Scientist: The target is a Fic/DOC family protein, perhaps one domain of it, and the binder is an antibody Fv. Residues without a prefix are the target's; H: and L: mark the binder's heavy and light chains, each numbered straight along its sequence.
Target sequence: MAPAIPEKTFEDILDFHVKFERIHPFQDGNGRVGRLIMFKECLKYNIVPFIIEDNLKMFYYRGLKEWDNEKGYLTDTCLTAQDKYKAYLDYFRITY
Starting design, heavy and light chains: VH: EVQLVESGGGLVQPGGSLRLSCATSGYDYDFSIIHWMRQAPGKGLEWVAGIRRSDGIASHNQRFMDRFTISVDKSTSTAYMQMNSLRAEDTAVYYCARRPIFGIGDVPSGIDVWGQGTLVTVSS VL: DIQMTQSPSSLSASVGDRVTITCRASQDLLGAVNWYQQKPGKAPKLLIYYASTLESGVPSRFSGSGSGTDYTLTISSLQPEDFATYYCQQGLSLRVTFGQGTKVEIK

Folding the sequences together gives this model.
Amino acid sequence: MAPAIPEKTFEDILDFHVKFERIHPFQDGNGRVGRLIMFKECLKYNIVPFIIEDNLKMFYYRGLKEWDNEKGYLTDTCLTAQDKYKAYLDYFRITY
Amino acid sequence: EVQLVESGGGLVQPGGSLRLSCATSGYDYDFSIIHWMRQAPGKGLEWVAGIRRSDGIASHNQRFMDRFTISVDKSTSTAYMQMNSLRAEDTAVYYCARRPIFGIGDVPSGIDVWGQGTLVTVSS
Amino acid sequence: DIQMTQSPSSLSASVGDRVTITCRASQDLLGAVNWYQQKPGKAPKLLIYYASTLESGVPSRFSGSGSGTDYTLTISSLQPEDFATYYCQQGLSLRVTFGQGTKVEIK
């Protein structure tokens, strides 16, 4: 490839995050460190980031648990959170 | 007020193709999912596919084995479903419907706006 | 794949009856269950979302409850306009599955 930063897909970001959470168990008690790293990875690869708020936490935990069986659980949860973040950006007129 | 209107249904022979359209009006273009459902005569609702209008990320019911492909044209506020290799069992009313996806602090949503449906008949 | 089974498949009831329809899933739905009403020749209409939240404009005789794999739609006092087919649906956003439907008929 040209000397650009390698691209990552949304699924690649989630896959890394799931593997990170398995290897570095929640030392902060609920996985906030891993989610902060995922947020930064989204920014690095030009993917709109997202925040897992309380109303999505249980869907997120199921998504982590079931990743190997059904990627759709985590994907749908994170895409839902991403759309909320996009709505915030649009409200404040931040292009993305 | 968001409204959805399906079009493109009709009579087609087995093995044929149709392209269904779902035209959206109103101010809900950026953060919704357009779903396609179908309902065969006397049967229940079946989910076919869904697409995020904002970025075109889609998911399809594997039961249709890539015969049906959903897409969105953001510039015309229209979603499409291309239906190929049609069979008699694909005869149904096809609905497009909208699901709002966001709300700060809100609970997850339902599919709240439905079109009136377009009939597809696959018959020799 | 999440399997959704409604019970009963059909029922007969009189105006004024309390009607209960259940929806069972093969996996925990975490409350992401919606309920729809469909009359013959019409598109479905959203009644309840996220297990128990009533959609705007839906009469208060409709209510939803449940958790885990078991969810219930209740009509507290059946009215003539409530004779219809009812569907449950699971899915947080993009991927969804419908139950097979429950037809509520006049006795």
Where does the starting design sit?

Colleague: On a helical surface with two characters. One part is greasy and aromatic, around Met58, Phe59 and Tyr73, and L:Leu30, L:Ala32, L:Tyr50 and L:Leu92 cover it. The other is charged, with Asp76, Asp83 and Asp90 interspersed with Lys84 and Lys86, and it mostly faces the heavy chain. There, H:Arg52 pairs with Asp83 and H:Asp55 with Lys86. The structures and the direction of every change are computed, not measured.

Scientist: The first variant combines H:I57Q in CDR-H2, H:F102V in CDR-H3 and L:L92E in CDR-L3. How does it fare?

Colleague: It is computed to be strongly unfavorable, so the starting design stands. H:Ile57 rests on Leu79, H:Phe102 on Lys84, and L:Leu92 on Leu56, Phe59 and Thr77. With the mutations, the model settles on no reliable arrangement. Putting a charged glutamate against greasy Phe59 may contribute, but the three changes can't be separated.

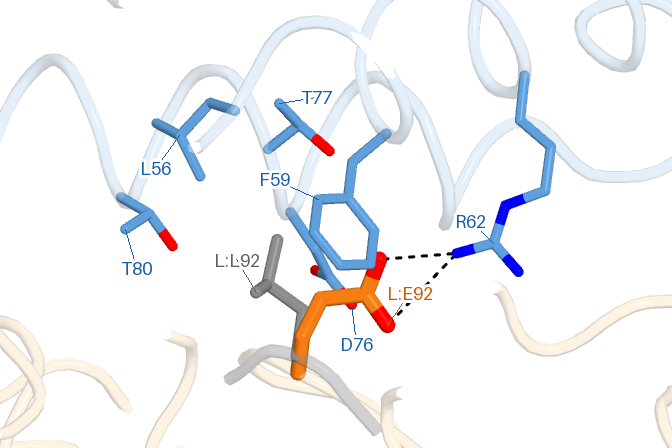
Close-up of L:L92E, with the old side chain in gray, the new one in orange, and target residues including Leu56, Phe59 and Thr77 in blue. In every panel, a dashed line is a polar contact in that particular model; only those that persist from model to model count as bonds in the text.

Scientist: Next come three CDR-H3 mutations together: H:I101S, H:G103S and H:I104P.

Colleague: This variant is expected to be a much stronger binder, and it becomes the best design so far. H:Ile101 only rests against Asp83, whereas H:Ser101 also hydrogen-bonds to it. Positions 103 and 104 have no steady target contact before or after, while neighboring H:Phe102 now reaches Asp83 too. A small polar residue plausibly suits an acidic partner better than isoleucine does, though the credit belongs to the set.

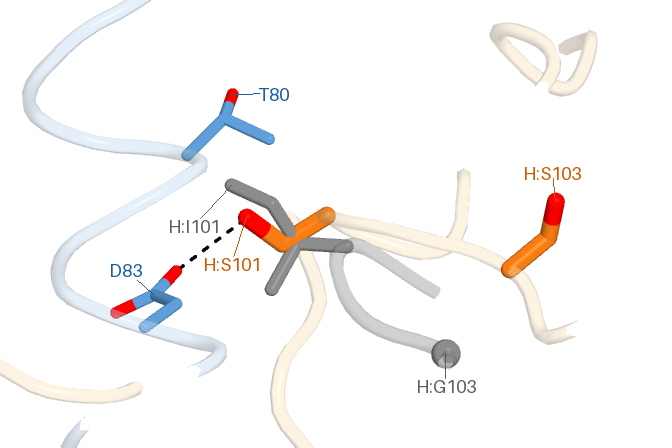
Close-up of H:I101S and H:G103S, with target residues Thr80 and Asp83.

Scientist: With those three carried forward, what does H:R52L in CDR-H2 do on its own?

Colleague: It is much less likely to bind, by the model. H:Arg52 pairs with Asp83, hydrogen-bonds to Gln82 and the backbone of Leu79, and lies along Leu79, all despite having Lys86 nearby. For H:Leu52 no dependable pose emerges. Leucine can't replace the arginine's charge or hydrogen bonds, which probably explains the loss.

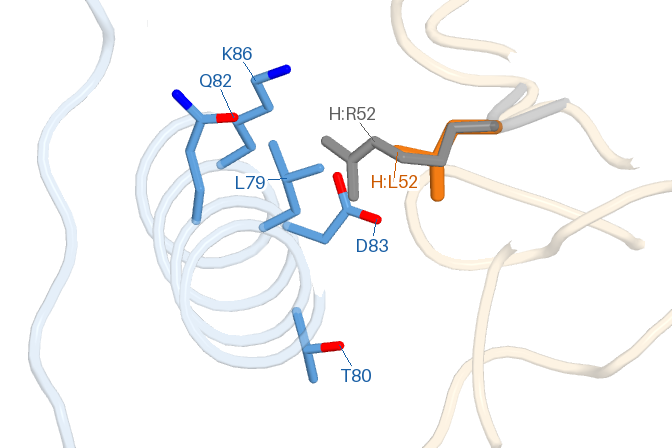
Close-up of H:R52L, the variant laid onto the earlier design's pose, with target residues including Leu79, Gln82 and Asp83.

Scientist: And H:R99Y with H:D106T, both in CDR-H3, plus L:L92W in CDR-L3?

Colleague: That variant is predicted to be highly deleterious, and the best design so far is unchanged. H:Arg99 has no steady contact, H:Asp106 only brushes Asn55, and L:Leu92 sits on Phe59. The model finds no trustworthy pose for the replacements, so the contacts don't show which mutation does the harm.

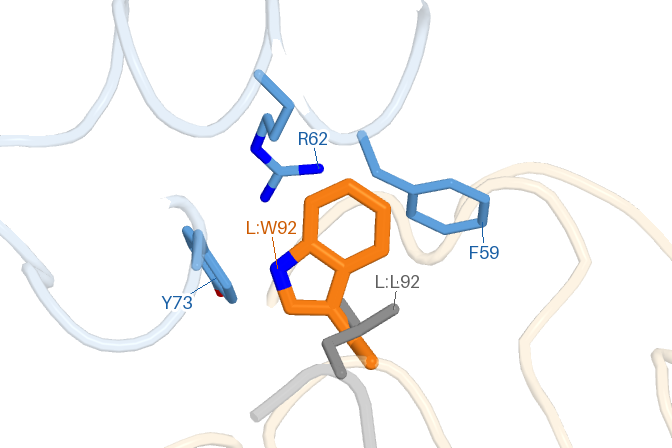
Close-up of L:L92W, the variant laid onto the earlier design's pose, with target residues Phe59, Arg62 and Tyr73.

Scientist: What about H:F102Q alone, in CDR-H3?

Colleague: It is a poorer predicted binder and is not kept. H:Phe102 lies against Asp83, Lys84 and Ala87; H:Gln102 merely grazes all three, and H:Ser54 loses a hydrogen bond to Asp83. The likely reason is the loss of the broad aromatic face, which glutamine's polarity doesn't make up for.

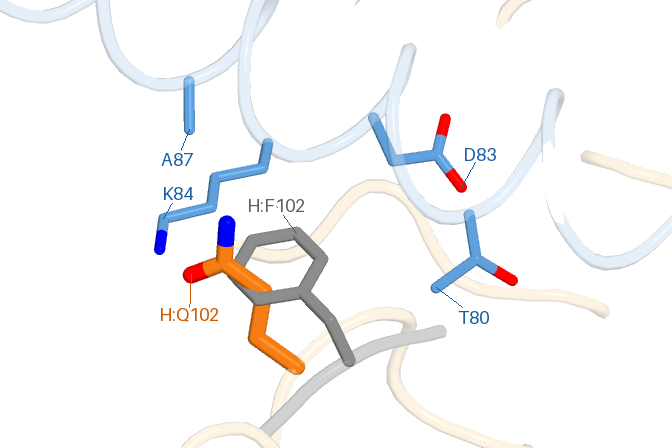
Close-up of H:F102Q, with target residues Thr80, Asp83, Lys84 and Ala87.

Scientist: Then L:L92A, a single mutation in CDR-L3?

Colleague: Predicted to be neutral, so it isn't carried forward. L:Leu92 covers Phe59, while L:Ala92 has only slight contact with Arg62, Tyr73 and Asp76. L:Leu94 gains packing on Asp76, which may offset the smaller side chain.

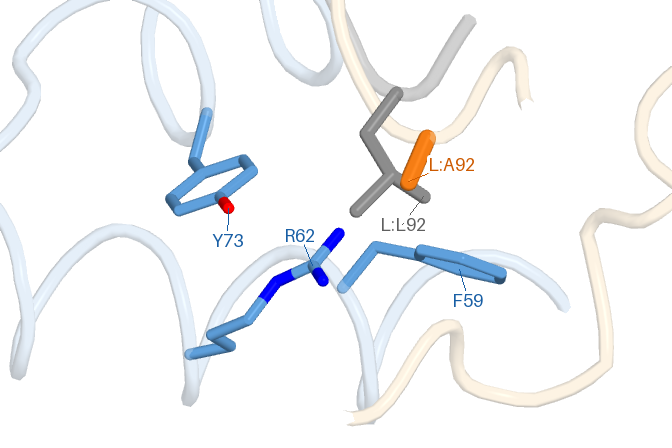
Close-up of L:L92A, with target residues Phe59, Arg62 and Tyr73.

Scientist: Now H:S101Y in CDR-H3, with L:L29Q in CDR-L1 and L:S93Y in CDR-L3.

Colleague: The model expects a weaker binder here, and the variant is dropped. L:Tyr93 gains a lot: packing on Asp76, Leu79, Thr80 and Asp83, and a hydrogen bond to Asp83. But H:Tyr101 loses the hydrogen bond that H:Ser101 makes to Asp83, and H:Arg52, H:Ser54 and H:Phe102 each lose a contact. L:Gln29 still only skims the surface. Perhaps the two bulky tyrosines crowd their neighbors.

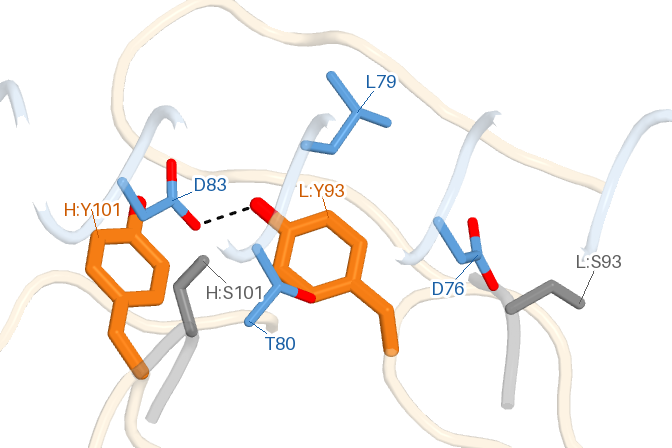
Close-up of L:S93Y and H:S101Y, the old binder laid onto the new pose, with target residues Asp76, Leu79, Thr80 and Asp83.

Scientist: How about H:F31Y by itself, in CDR-H1?

Colleague: It is predicted to be beneficial and becomes the best design so far. H:Phe31 packs on Asp83, Lys86, Ala87 and Asp90. H:Tyr31 gives up the Asp83 contact, keeps the others and adds a hydrogen bond to Asp90. The tyrosine keeps an aromatic ring and brings a hydroxyl, a sensible match for a surface that is part greasy, part acidic.

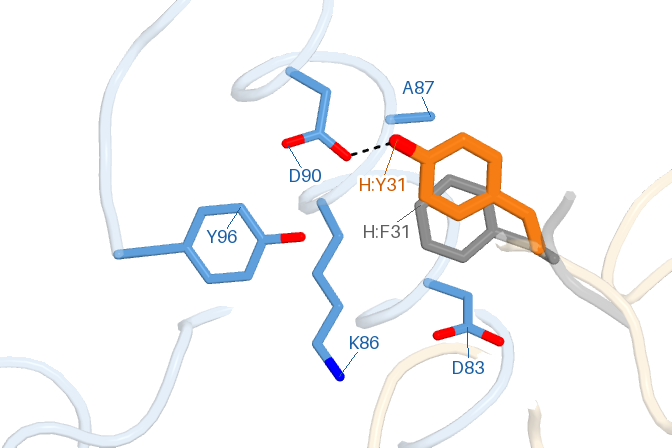
Close-up of H:F31Y, with target residues including Lys86, Ala87 and Asp90.

Scientist: Building on that, H:S101D and H:F102Y in CDR-H3, with L:L30M in CDR-L1?

Colleague: Computed to be unfavorable, by a wide margin. H:Ser101 and H:Phe102 both engage Asp83, and L:Leu30 packs on Met58, Phe59 and Arg62, but the variant yields no pose worth trusting. An aspartate facing Asp83 would be expected to repel it, though the other two mutations can't be cleared.

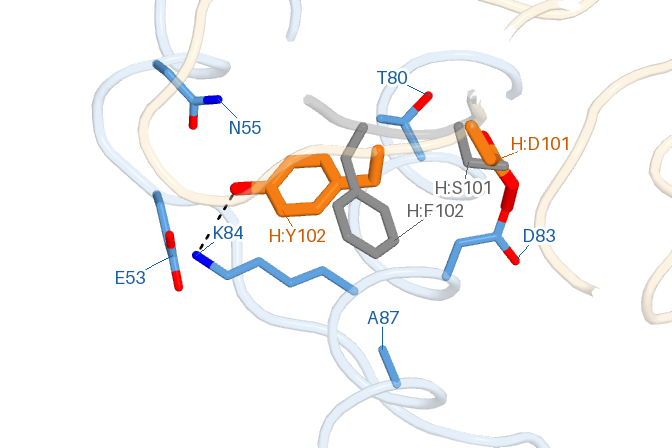
Close-up of H:F102Y and H:S101D, with target residues including Asp83, Lys84 and Ala87.

Scientist: And H:D30G with H:Y31D in CDR-H1, plus H:S101T in CDR-H3?

Colleague: This is a far weaker binder, by prediction. H:Gly30 removes a negative charge near Asp90, and H:Thr101 keeps the Asp83 contacts while its backbone adds a hydrogen bond to Thr80. H:Asp31, however, leaves Lys86, Ala87 and Asp90 for Asp83, where its backbone hydrogen-bonds. H:Asp55 also loses its salt bridge with Lys86. Another acid beside Asp83 is a plausible problem, but the mutations come as a group.

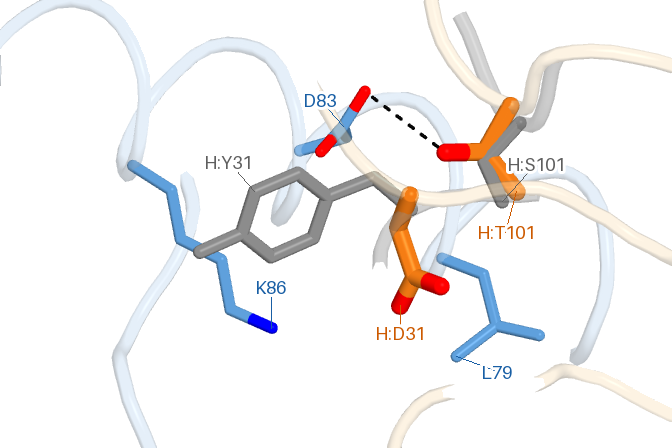
Close-up of H:Y31D and H:S101T, the old binder laid onto the new pose, with target residues Leu79, Asp83 and Lys86.

Scientist: Does H:G105S alone, in CDR-H3, matter?

Colleague: Hardly: it is predicted to be neutral, and the best design so far stays as it is. Neither residue has a steady target contact, which fits the result. Small shifts elsewhere include a new L:Arg95 salt bridge with Glu70 and a lost H:Tyr31 contact with Asp90.

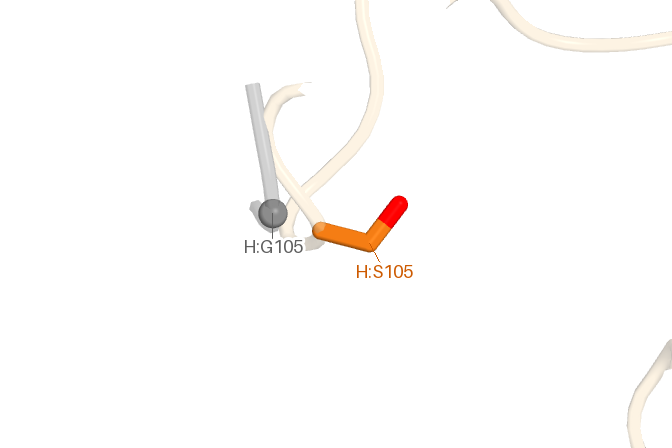
Close-up of H:G105S, with no target residue close enough to be drawn.

Scientist: L:L94S, alone in CDR-L3?

Colleague: It is less likely to bind, by the model, and is set aside. L:Leu94 packs on Thr75 and Asp76. L:Ser94 swaps that for hydrogen bonds to Asp76 from both backbone and side chain. The lost greasy surface seems to cost more than those bonds return.

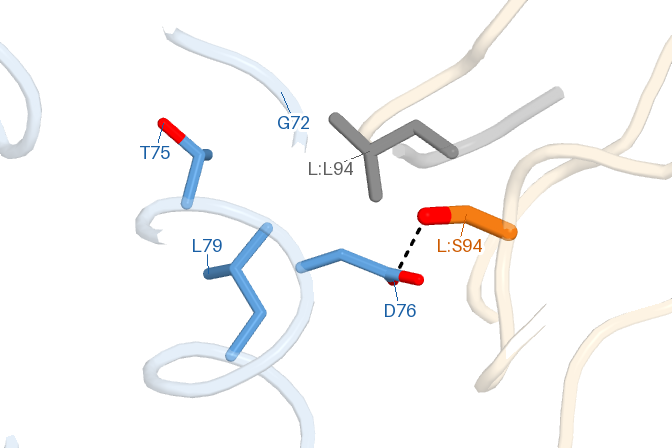
Close-up of L:L94S, with target residues Gly72, Thr75, Asp76 and Leu79.

Scientist: Then H:Y31L in CDR-H1, with L:G91D and L:L94Y in CDR-L3?

Colleague: Predicted to be deleterious, and severely so. H:Leu31 still packs on Lys86 and Ala87 but can't make the tyrosine's hydrogen bond to Asp90. L:Asp91 brushes Asp76, as L:Gly91 does, now with a like charge, and L:Tyr94 moves from Thr75 and Asp76 to Leu79. The missing hydrogen bond may matter, but no single mutation can be blamed.

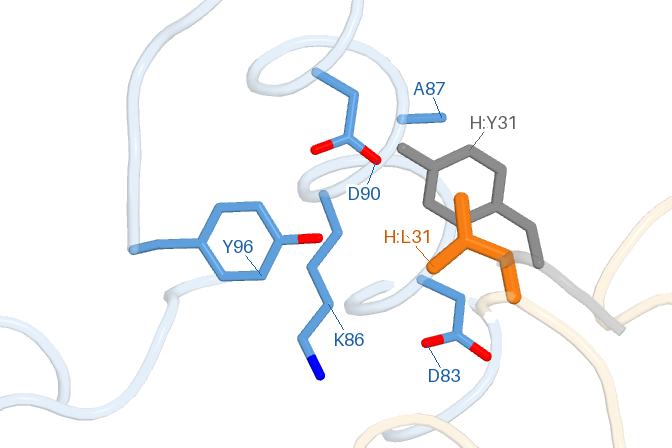
Close-up of H:Y31L, with target residues including Lys86, Ala87 and Asp90.

Scientist: What of H:S54R in CDR-H2, L:L30V in CDR-L1 and L:Y50F in CDR-L2?

Colleague: A much poorer predicted binder. H:Arg54 gains a salt bridge with Asp90 and a hydrogen bond to Tyr96, but H:Ser54's hydrogen bonds to Asp83 and Lys86 disappear. The shorter L:Val30 loses Met58, while L:Phe50 packs on Phe59 more firmly than L:Tyr50 does. With gains and losses this mixed, the contacts don't explain so large a drop.

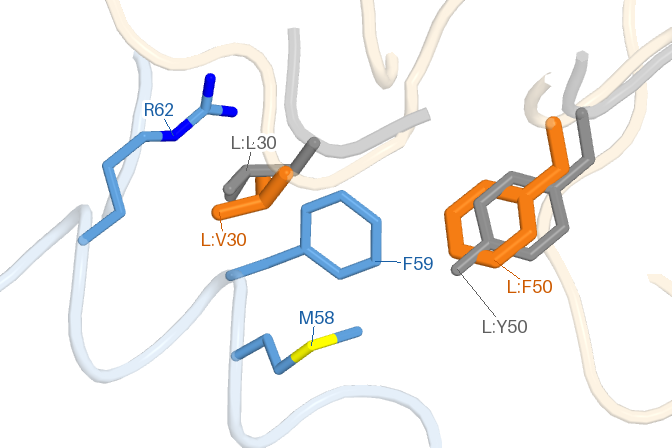
Close-up of L:L30V and L:Y50F, with target residues Met58, Phe59 and Arg62.

Scientist: Last, H:D55S and H:I57R in CDR-H2, with H:G105S again?

Colleague: This one is expected to be a stronger binder, and it replaces the best design so far. H:Ser55 gives up the salt bridge with Lys86. H:Arg57 still packs on Leu79, adds Thr75 and Asp76, and forms a salt bridge with Asp76. That new charge pairing probably helps. H:G105S is neutral alone, but H:D55S and H:I57R are never tested apart.

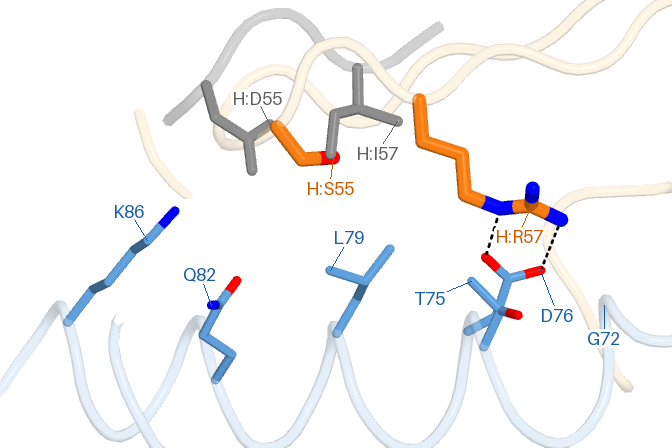
Close-up of H:I57R and H:D55S, with target residues including Thr75, Asp76, Leu79 and Lys86.

Scientist: So which design finishes on top?

Colleague: That last variant, which is predicted to be far better than the start. It carries H:F31Y, H:D55S, H:I57R, H:I101S, H:G103S, H:I104P and H:G105S; the light chain is unchanged.
Final design, heavy and light chains: VH: EVQLVESGGGLVQPGGSLRLSCATSGYDYDYSIIHWMRQAPGKGLEWVAGIRRSSGRASHNQRFMDRFTISVDKSTSTAYMQMNSLRAEDTAVYYCARRPSFSPSDVPSGIDVWGQGTLVTVSS VL: DIQMTQSPSSLSASVGDRVTITCRASQDLLGAVNWYQQKPGKAPKLLIYYASTLESGVPSRFSGSGSGTDYTLTISSLQPEDFATYYCQQGLSLRVTFGQGTKVEIK

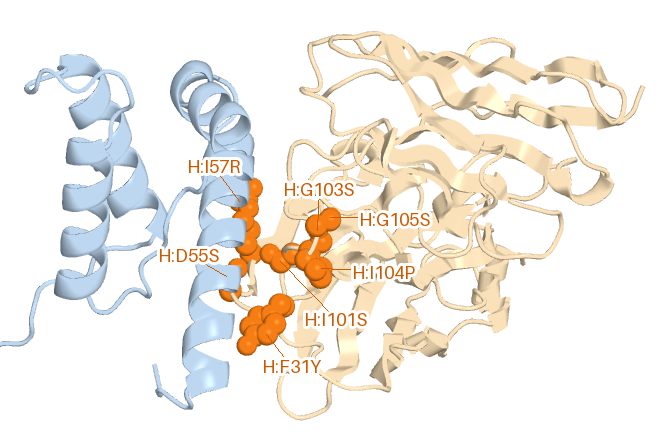
The whole final complex, target in pale blue and binder in pale orange, with the side chains that differ from the start shown as orange spheres.

Scientist: What does this target want from a binder?

Colleague: The predictions favor positive or small polar side chains against its acidic residues. H:Arg52, on Asp83, has the clearest support, since leucine alone is far worse there. H:Arg57, on Asp76, and H:Ser101, on Asp83, look good too, but each arrives with other mutations. At H:31, tyrosine beats phenylalanine in a direct comparison, and leucine and aspartate appear only in failing groups.

They also favor keeping greasy contacts. H:Phe102 should stay large and aromatic: glutamine alone is worse, while valine and even tyrosine fail only in company. L:Leu94 is preferred over serine. L:Leu30, L:Ala32 and L:Tyr50 cover Phe59, though no mutation there is tested alone. L:Leu92 is more tolerant, since alanine is neutral.

As for what to avoid, new acids near Asp76, Asp83 or Asp90 appear only in variants predicted to be much worse. That fits charge repulsion but doesn't prove it, because each comes with other changes. Extra contacts aren't enough either: the variants with L:Tyr93 and H:Arg54 gain some and are still predicted to be weaker.